Substitutions in a nanobody against an archaeal ubiquitin-like domain-containing protein

Target, a ubiquitin-like domain-containing protein from Archaea (possibly a single domain of it): MTEFNIVIIQTTSGKEITMAVEPEFTIQSVLEVLMENLQLKDRFILSTEDNKILEPTLTIQDAGLTEGAKLLLIPDPTGGSA

Starting nanobody, numbered sequentially along the chain: QVQLQESGGGLVQAGDSLRLSCTTSGSISSFEIMGWFRQAPGEEREFGASIDRGGSTKYADSVKGRFTISRDNAKNTVYLQMNSLKAEDTAVYYCAARRTRYITDPDDFPYWGQGTQVTVSS

A model of the two together, with the target as the first chain:
Amino acid sequence: MTEFNIVIIQTTSGKEITMAVEPEFTIQSVLEVLMENLQLKDRFILSTEDNKILEPTLTIQDAGLTEGAKLLLIPDPTGGSA
Amino acid sequence: QVQLQESGGGLVQAGDSLRLSCTTSGSISSFEIMGWFRQAPGEEREFGASIDRGGSTKYADSVKGRFTISRDNAKNTVYLQMNSLKAEDTAVYYCAARRTRYITDPDDFPYWGQGTQVTVSS
């Protein structure tokens, strides 16, 4: 089994959320799970702790994420026009 | 809209058993994880038990061996069988549900019921 845990930091609240992912999950899929579980209505993006924005089409593997990786869940500054 | 309704609470004596039920309205079939939490007066809400769609369970140490969570997917109902009740089990018991198995924090649920009071007198 290739499933492992990452940590999502919701920047609006400081809340940390542990999430199981697989290498083939896309960043978009991760975002969809988070938005439903946190009941979020606006658009959000994920970034690394050093502020590298992760494009939604990347996989977990493409982004180089491994067990215990921390990502920031940030409101999308563009207001969802992409 | 998802609503969770708890039932089965009440006043019992120490040593008694009680069974709580939680039934959802709407589209419950998509919930992966369901659980029970409790909150005593003046205390933080604490995890009690959870069960996934496949029947795998988790329990807090304070209730392990005394409480049993079970799930009837056909009836959209989760149960909490509480045996050997103690005064310290007195609390409001809340049902909770989550649609995804991928959020693993045991306290992080988007859907909650209004709670049912359980009071255990000595």
């Amino acid at each position: 089994m290739t499933e492992f845990n990452i940590v999502i930091i919701q920047t609006t609240s400081g809340k940390e959320i542990t999430m199981a992912v697989e290498p083939e999950f896309t960043i978009q899929s991760v975002l969809e799970v988070l938005m439903e579980n946190l009941q979020l209505k606006d658009r959000f993006i994920l970034s690394t702790e050093d502020n590298k924005i992760l494009e939604p089409t990347l996989t977990i593997q493409d982004a180089g994420l491994t067990e215990g990786a921390k990502l920031l869940l940030i409101p999308d500054p563009t207001g969802g026009s992409a | 809209q998802v609503q969770l309704q708890e039932s089965g609470g009440g006043l019992v004596q120490a040593g008694d058993s009680l069974r709580l039920s939680c039934t959802t309205s709407g589209s419950i079939s998509s919930f992966e994880i369901m659980g029970w939490f409790r909150q005593a007066p003046g205390e933080e809400r604490e995890f009690g038990a959870s069960i996934d769609r496949g029947g795998s369970t988790k329990y807090a140490d304070s209730v392990k061996g005394r409480f049993t969570i079970s799930r009837d997917n056909a009836k959209n109902t989760v149960y909490l069988q509480m045996n050997s009740l103690k005064a310290e089990d007195t609390a409001v018991y809340y049902c909770a549900a989550r649609r995804t198995r991928y959020i693993t924090d045991p306290d992080d649920f988007p859907y909650w019921g209004q709670g049912t009071q359980v009071t255990v007198s000595s």

All structures and binding effects described here were computed, and none was measured.

(1) Against the starting design, which was the initial template, p.Asp105Asn with p.Tyr111Gly likely lost on binding by a wide margin. In the binder's CDR3, Asp105 had only grazed target Glu16 and Thr18, whereas Tyr111 had hydrogen-bonded to Glu36 on the target helix. The variant could not be placed reliably on the target. Glycine cannot supply that side-chain bond and loosens the backbone, although the two effects were not separated from that of Asn105.

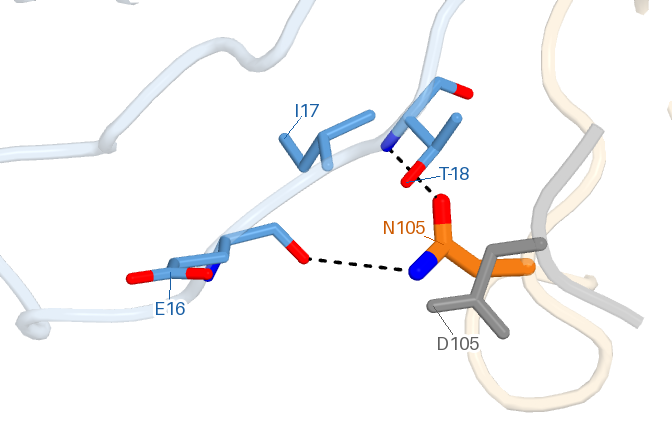
Position of p.Asp105Asn near target Glu16, Ile17 and Thr18, with the old side chain gray, the new one orange and target residues blue. Dashes in these pictures mark polar contacts in a single prediction; the description keeps to bonds found in a majority of the models.

(2) Introducing p.Tyr102His and p.Asp108Gly into CDR3 sharply lowered predicted affinity. Tyr102 had rested against target Met19, Ala20 and Phe25, pairing its backbone with Ala20. Asp108 had formed a salt bridge with target Lys15 and a hydrogen bond with Asn37. No dependable binding geometry emerged, possibly because histidine covers a nonpolar patch less well and glycine leaves no side chain to meet the target.

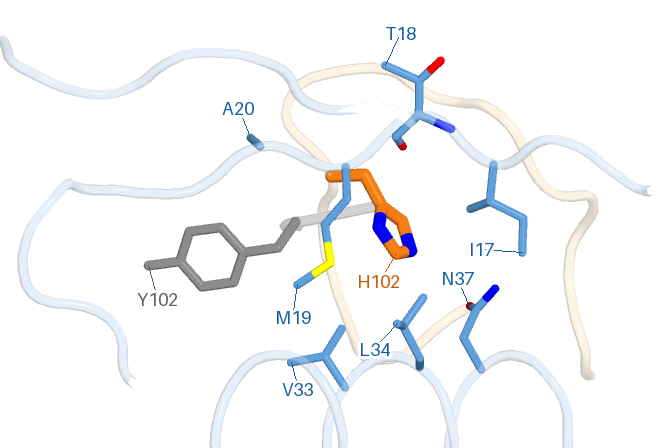
Substitution p.Tyr102His, laid onto the template's pose, with target Ile17 to Ala20, Val33, Leu34 and Asn37.

(3) The CDR3 pair p.Asp108Val and p.Phe109Leu was predicted to be favorable for binding. Val108 gave up the polar bonds to target Lys15 and Asn37 and instead packed against Asn37, while position 109 made no lasting contact with either side chain. Binder Arg98 also came to rest on Asn37, and Tyr102 lost contact with target Met19. A compact nonpolar group may suit this spot beside the helix better than a carboxylate, which is costly to strip of water, but Leu109 could also have contributed by shaping the loop. This variant became the template.

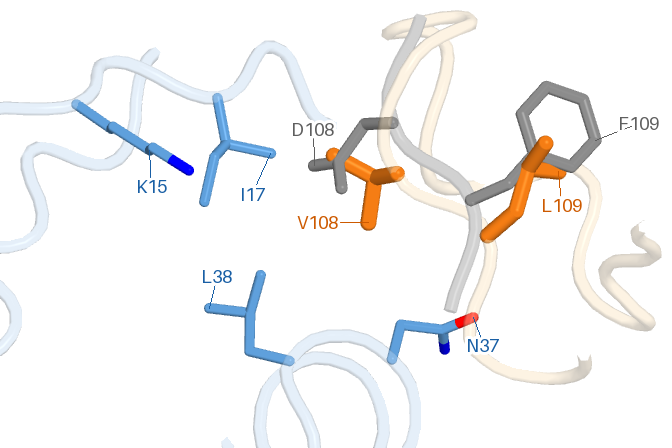
Substitutions p.Asp108Val and p.Phe109Leu with target Lys15, Ile17, Asn37 and Leu38.

(4) Modelled engagement of the target by the variant carrying p.Thr104Ile and p.Pro106Leu intensified. Thr104 had made a backbone-to-backbone hydrogen bond with Thr18 on the target strand, plus another bond to that residue's backbone. Ile104 kept the backbone pairing and replaced the other bond with packing against Thr18. Position 106 stayed clear of the target, and the contact between binder Arg98 and target Asn37 disappeared. Isoleucine favors an extended backbone and offers more nonpolar surface, which may have helped, as may the removal of proline's constraint. Both substitutions were carried forward.

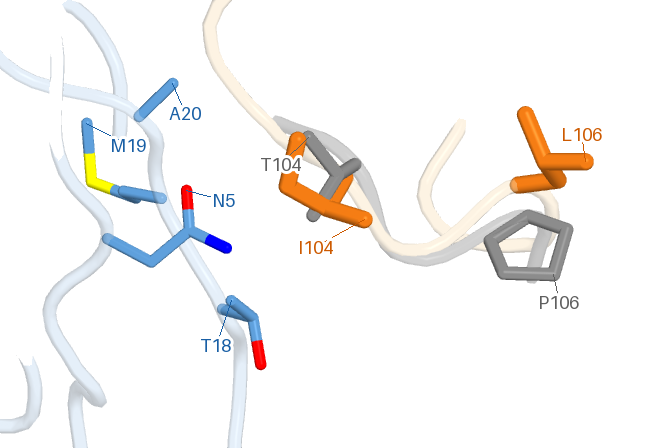
Substitutions p.Thr104Ile and p.Pro106Leu with target Asn5, Thr18, Met19 and Ala20.

(5) As a variant of the template, p.Ile103Met with p.Pro110Asn was expected to be a much weaker binder. Ile103 had bridged the target's strand and helix by touching Ile17, Val33 and Asn37. Pro110 had lain against target Asn37 and Gln39, with a backbone hydrogen bond to the latter. The variant's position on the target was uncertain. Both replacements are more flexible than the originals, so a loss of preformed shape was a plausible cause.

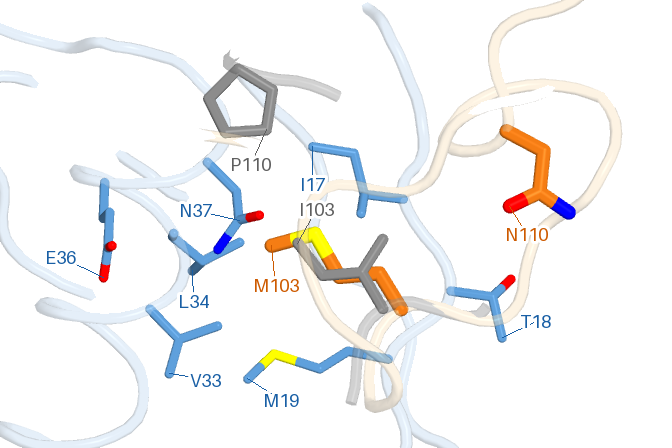
Substitutions p.Ile103Met and p.Pro110Asn with target Ile17 to Met19, Val33, Leu34, Glu36 and Asn37.

(6) Against the template, p.Thr100His with p.Tyr102Ile likely lost heavily on binding. Thr100 had sat against target Val33, and Tyr102 against Ala20 and Phe25. No trustworthy complex was obtained. Histidine may have been too bulky beside the helix, or isoleucine a poor stand-in for a flat ring beside Phe25.

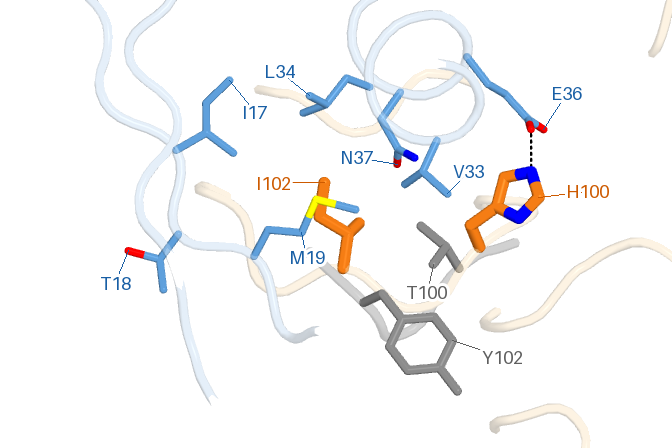
Substitutions p.Tyr102Ile and p.Thr100His with target Ile17 to Met19, Val33, Leu34, Glu36 and Asn37.

(7) Introducing p.Ile104Phe and p.Tyr111Lys greatly lowered computed affinity. Ile104 had paired with and packed against target Thr18, and Tyr111 had donated a hydrogen bond to Glu36. The variant found no reliable placement, even though lysine could in principle pair with glutamate. A complementary charge at position 111 was therefore not enough in this combination, although the large ring at position 104 may itself have disturbed the strand pairing.

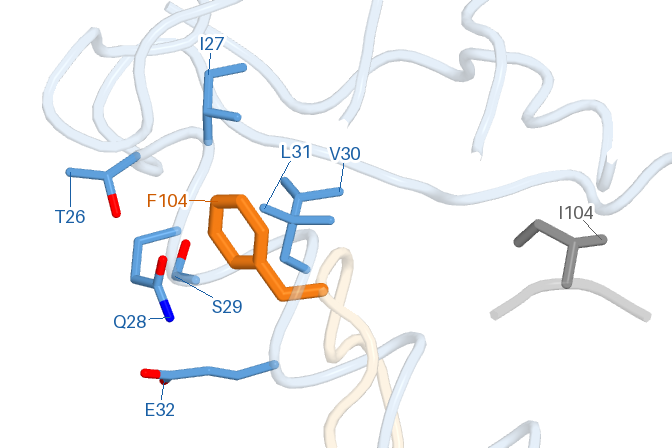
Substitution p.Ile104Phe, laid onto the template's pose, with target Thr26 to Glu32.

(8) The pair p.Arg99Pro and p.Ile104Leu was predicted to be strongly unfavorable. The CDR3 salt bridge from Arg99 to target Glu36 was lost, and Pro99 instead touched Asn37, as did binder Arg98. Leu104 reproduced both contacts of isoleucine with target Thr18. The visible change thus lay at position 99, where proline may have distorted the loop, but a cost from leucine's different branching could not be excluded.

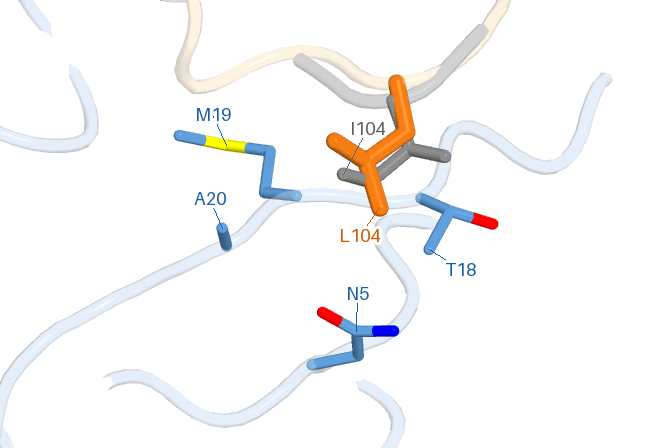
Substitution p.Ile104Leu with target Asn5, Thr18, Met19 and Ala20.

(9) Modelled engagement by the variant with p.Asp105Asn and p.Leu109His waned. In this template, Asp105 packed against target Ile17 and hydrogen-bonded to the backbone of Thr18. Asn105 kept both contacts and added a bond to the backbone of Glu16, while position 109 only brushed target Asn37 before and after. Elsewhere, binder Arg101 lost its salt bridge to target Glu22. That loss may have mattered, and the extra hydrogen bond brought no net benefit.

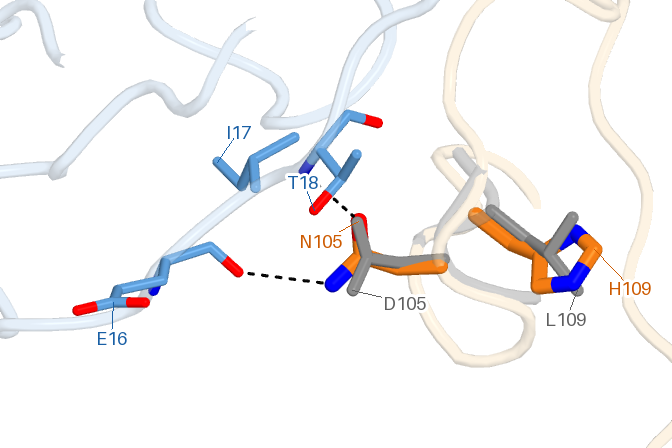
Substitutions p.Asp105Asn and p.Leu109His with target Glu16, Ile17 and Thr18.

(10) As a variant of the template, p.Arg98Ser with p.Asp105Trp was expected to bind far more weakly. Arg98, in CDR3, had made only marginal contact with target Asn37, whereas Asp105 had fitted against the strand at Ile17 and Thr18. The arrangement of the new complex was unresolved. Tryptophan may have crowded the strand edge, although Arg98 could also have supported the loop from within the binder.

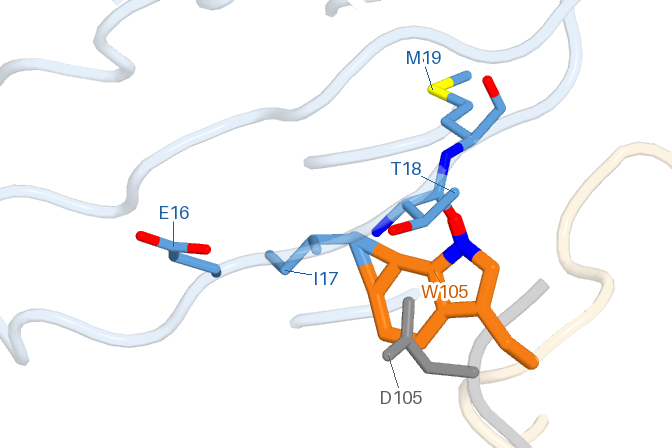
Substitution p.Asp105Trp with target Glu16 to Met19.

(11) Against the template, p.Asp105Arg with p.Val108Asn likely lost a great deal of binding. Asp105 had accepted a hydrogen bond from the backbone of target Thr18, and Val108 had leaned on Asn37. The variant could not be positioned with confidence. Arginine's side chain cannot accept such a bond and would bring positive charge near target Lys15, while asparagine made position 108 polar again. Either change could have been responsible.

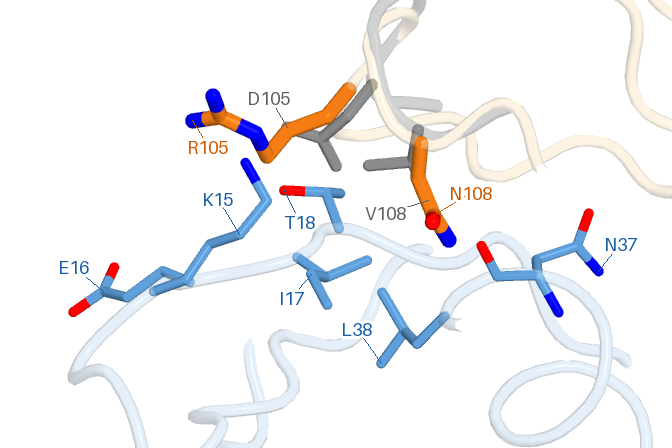
Substitutions p.Asp105Arg and p.Val108Asn, laid onto the template's pose, with target Lys15 to Thr18, Asn37 and Leu38.

(12) Introducing p.Asp105Glu and p.Tyr111Trp markedly lowered predicted affinity. Glu105 retained the contacts of aspartate with target Ile17 and the Thr18 backbone, and added packing and a further hydrogen bond to Thr18. Trp111 lay against target Glu36 but lacked tyrosine's hydrogen bond to it. This suggested that the hydroxyl mattered more than aromatic bulk, although the longer, more mobile glutamate may also have carried a cost.

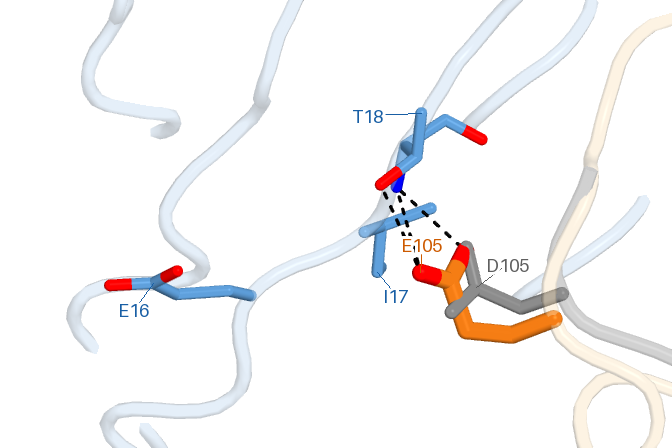
Substitution p.Asp105Glu with target Glu16, Ile17 and Thr18.

(13) The pair p.Thr100Ser and p.Asp105Glu was predicted to be unfavorable. Without threonine's methyl group, Ser100 only skimmed target Val33 and Asn37, where Thr100 had packed against Val33. Glu105 made the same contacts as in variant 12, and binder Arg98 settled on target Asn37. Looser packing on the helix plausibly contributed. Because both variants shared Glu105, the smaller loss here suggested that Trp111 was more damaging than Ser100.

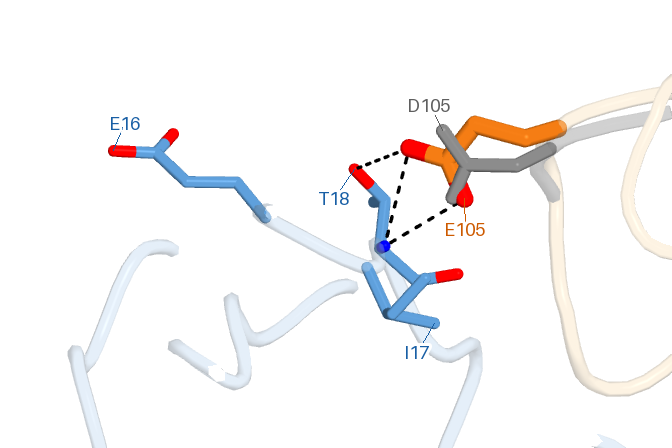
Substitution p.Asp105Glu beside target Glu16, Ile17 and Thr18.

(14) Modelled engagement by the variant with p.Asp107Leu and p.Pro110Trp waned steeply. Asp107, in CDR3, had been at the edge of contact with target Lys15, and Pro110 had fitted against Asn37 and Gln39 at the end of the helix. No convincing binding mode remained. Tryptophan may have been too large and lacked proline's backbone restraint, while leucine removed a negative charge near the lysine.

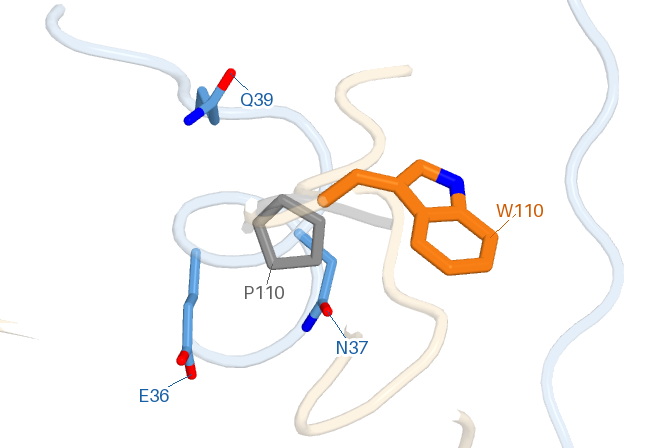
Substitution p.Pro110Trp, laid onto the template's pose, with target Glu36, Asn37 and Gln39.

(15) As a variant of the template, p.Arg99Val with p.Tyr102Phe was expected to be a much weaker binder. Phe102 preserved tyrosine's backbone pairing with target Ala20 and its packing on Ala20 and Phe25. Val99 lost the salt bridge to target Glu36 and made no persistent contact. Binder Thr100 also left target Val33, while Arg98 gained contact with Asn37. These changes pointed to a shift of the loop along the helix, though the missing hydroxyl at position 102 was not tested alone.

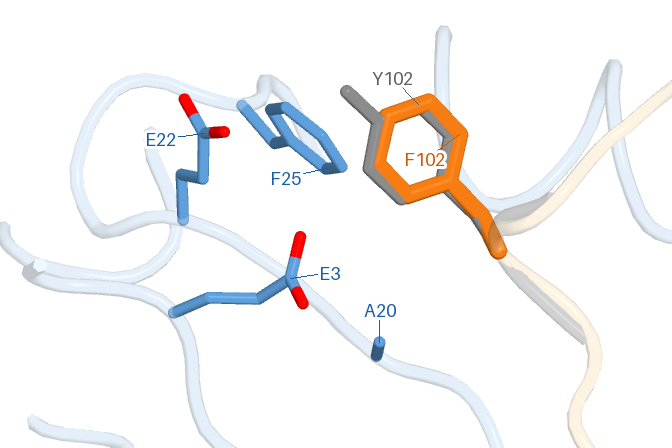
Substitution p.Tyr102Phe with target Glu3, Ala20, Glu22 and Phe25.

(16) Against the template, p.Ile33Leu with p.Arg99Tyr likely won on binding. Binder position 33, in CDR1, made no sustained target contact with either residue. Tyr99 gave up the salt bridge to target Glu36 and only grazed that residue, so the contacts did not explain the gain. The salt bridge was evidently dispensable in this combination, and the losses with proline and valine at position 99 may instead have reflected loop shape or their partner substitutions. This variant became the template.

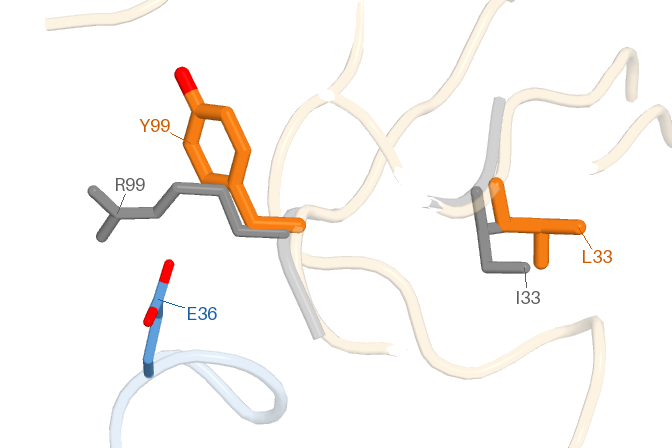
Substitutions p.Arg99Tyr and p.Ile33Leu with target Glu36.

(17) Introducing p.Asp105Tyr and p.Tyr111Asn severely lowered computed affinity. Asp105 had hydrogen-bonded to the target's Thr18 backbone and Tyr111 to Glu36, and the variant had no well-defined position on the target. Tyrosine may have been too bulky for the strand edge, and asparagine too short to reach the glutamate.

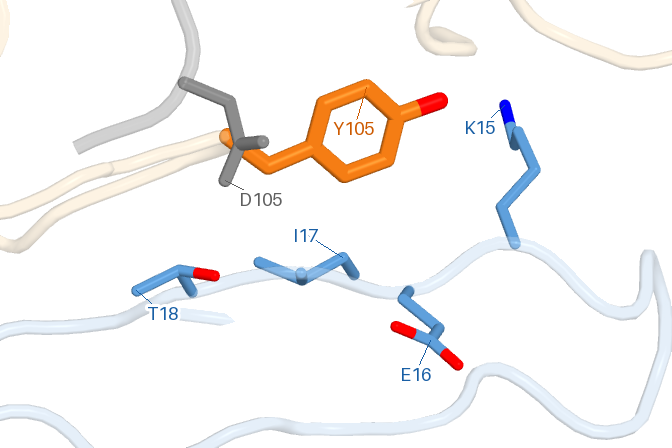
Substitution p.Asp105Tyr with target Lys15 to Thr18.

The best design was variant 16, which carried p.Ile33Leu, p.Arg99Tyr, p.Thr104Ile, p.Pro106Leu, p.Asp108Val and p.Phe109Leu. It was predicted to bind far better than the starting nanobody, and its interface was modelled with confidence.

Final sequence: QVQLQESGGGLVQAGDSLRLSCTTSGSISSFELMGWFRQAPGEEREFGASIDRGGSTKYADSVKGRFTISRDNAKNTVYLQMNSLKAEDTAVYYCAARYTRYIIDLDVLPYWGQGTQVTVSS

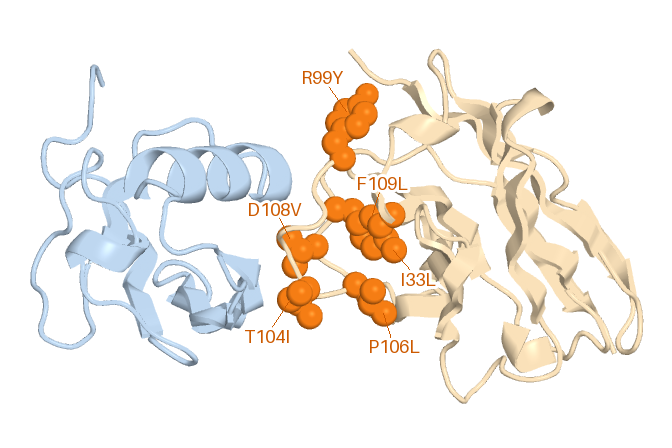
The whole final complex, with the target pale blue, the binder pale orange and side chains that differ from the start as orange spheres.

The predictions favored a CDR3 spanning the target's strand and helix. Along the strand, they favored backbone pairing from binder positions 102 and 104 to target Ala20 and Thr18, with tyrosine at 102 against Phe25, isoleucine at 104 against Thr18, and a short aspartate at 105 meeting Ile17 and the Thr18 backbone. Along the helix, they favored compact, branched or rigid side chains: Thr100 and Ile103 on target Val33, Ile103 and Val108 on Asn37, and Pro110 on Asn37 and Gln39, with Tyr111 hydrogen-bonding to Glu36. Binder Arg101 and Asp107 added salt bridges to target Glu3 and Lys15, whereas those from positions 99 and 108 could be given up.

The predictions disfavored every variant that replaced Tyr102, Asp105, Pro110 or Tyr111, as well as those altering Thr100 or Ile103, placing proline or valine at 99, or placing leucine or phenylalanine at 104. Extra hydrogen bonds alone did not signal improvement. Because substitutions were always made in pairs, these preferences remained inferences about individual positions.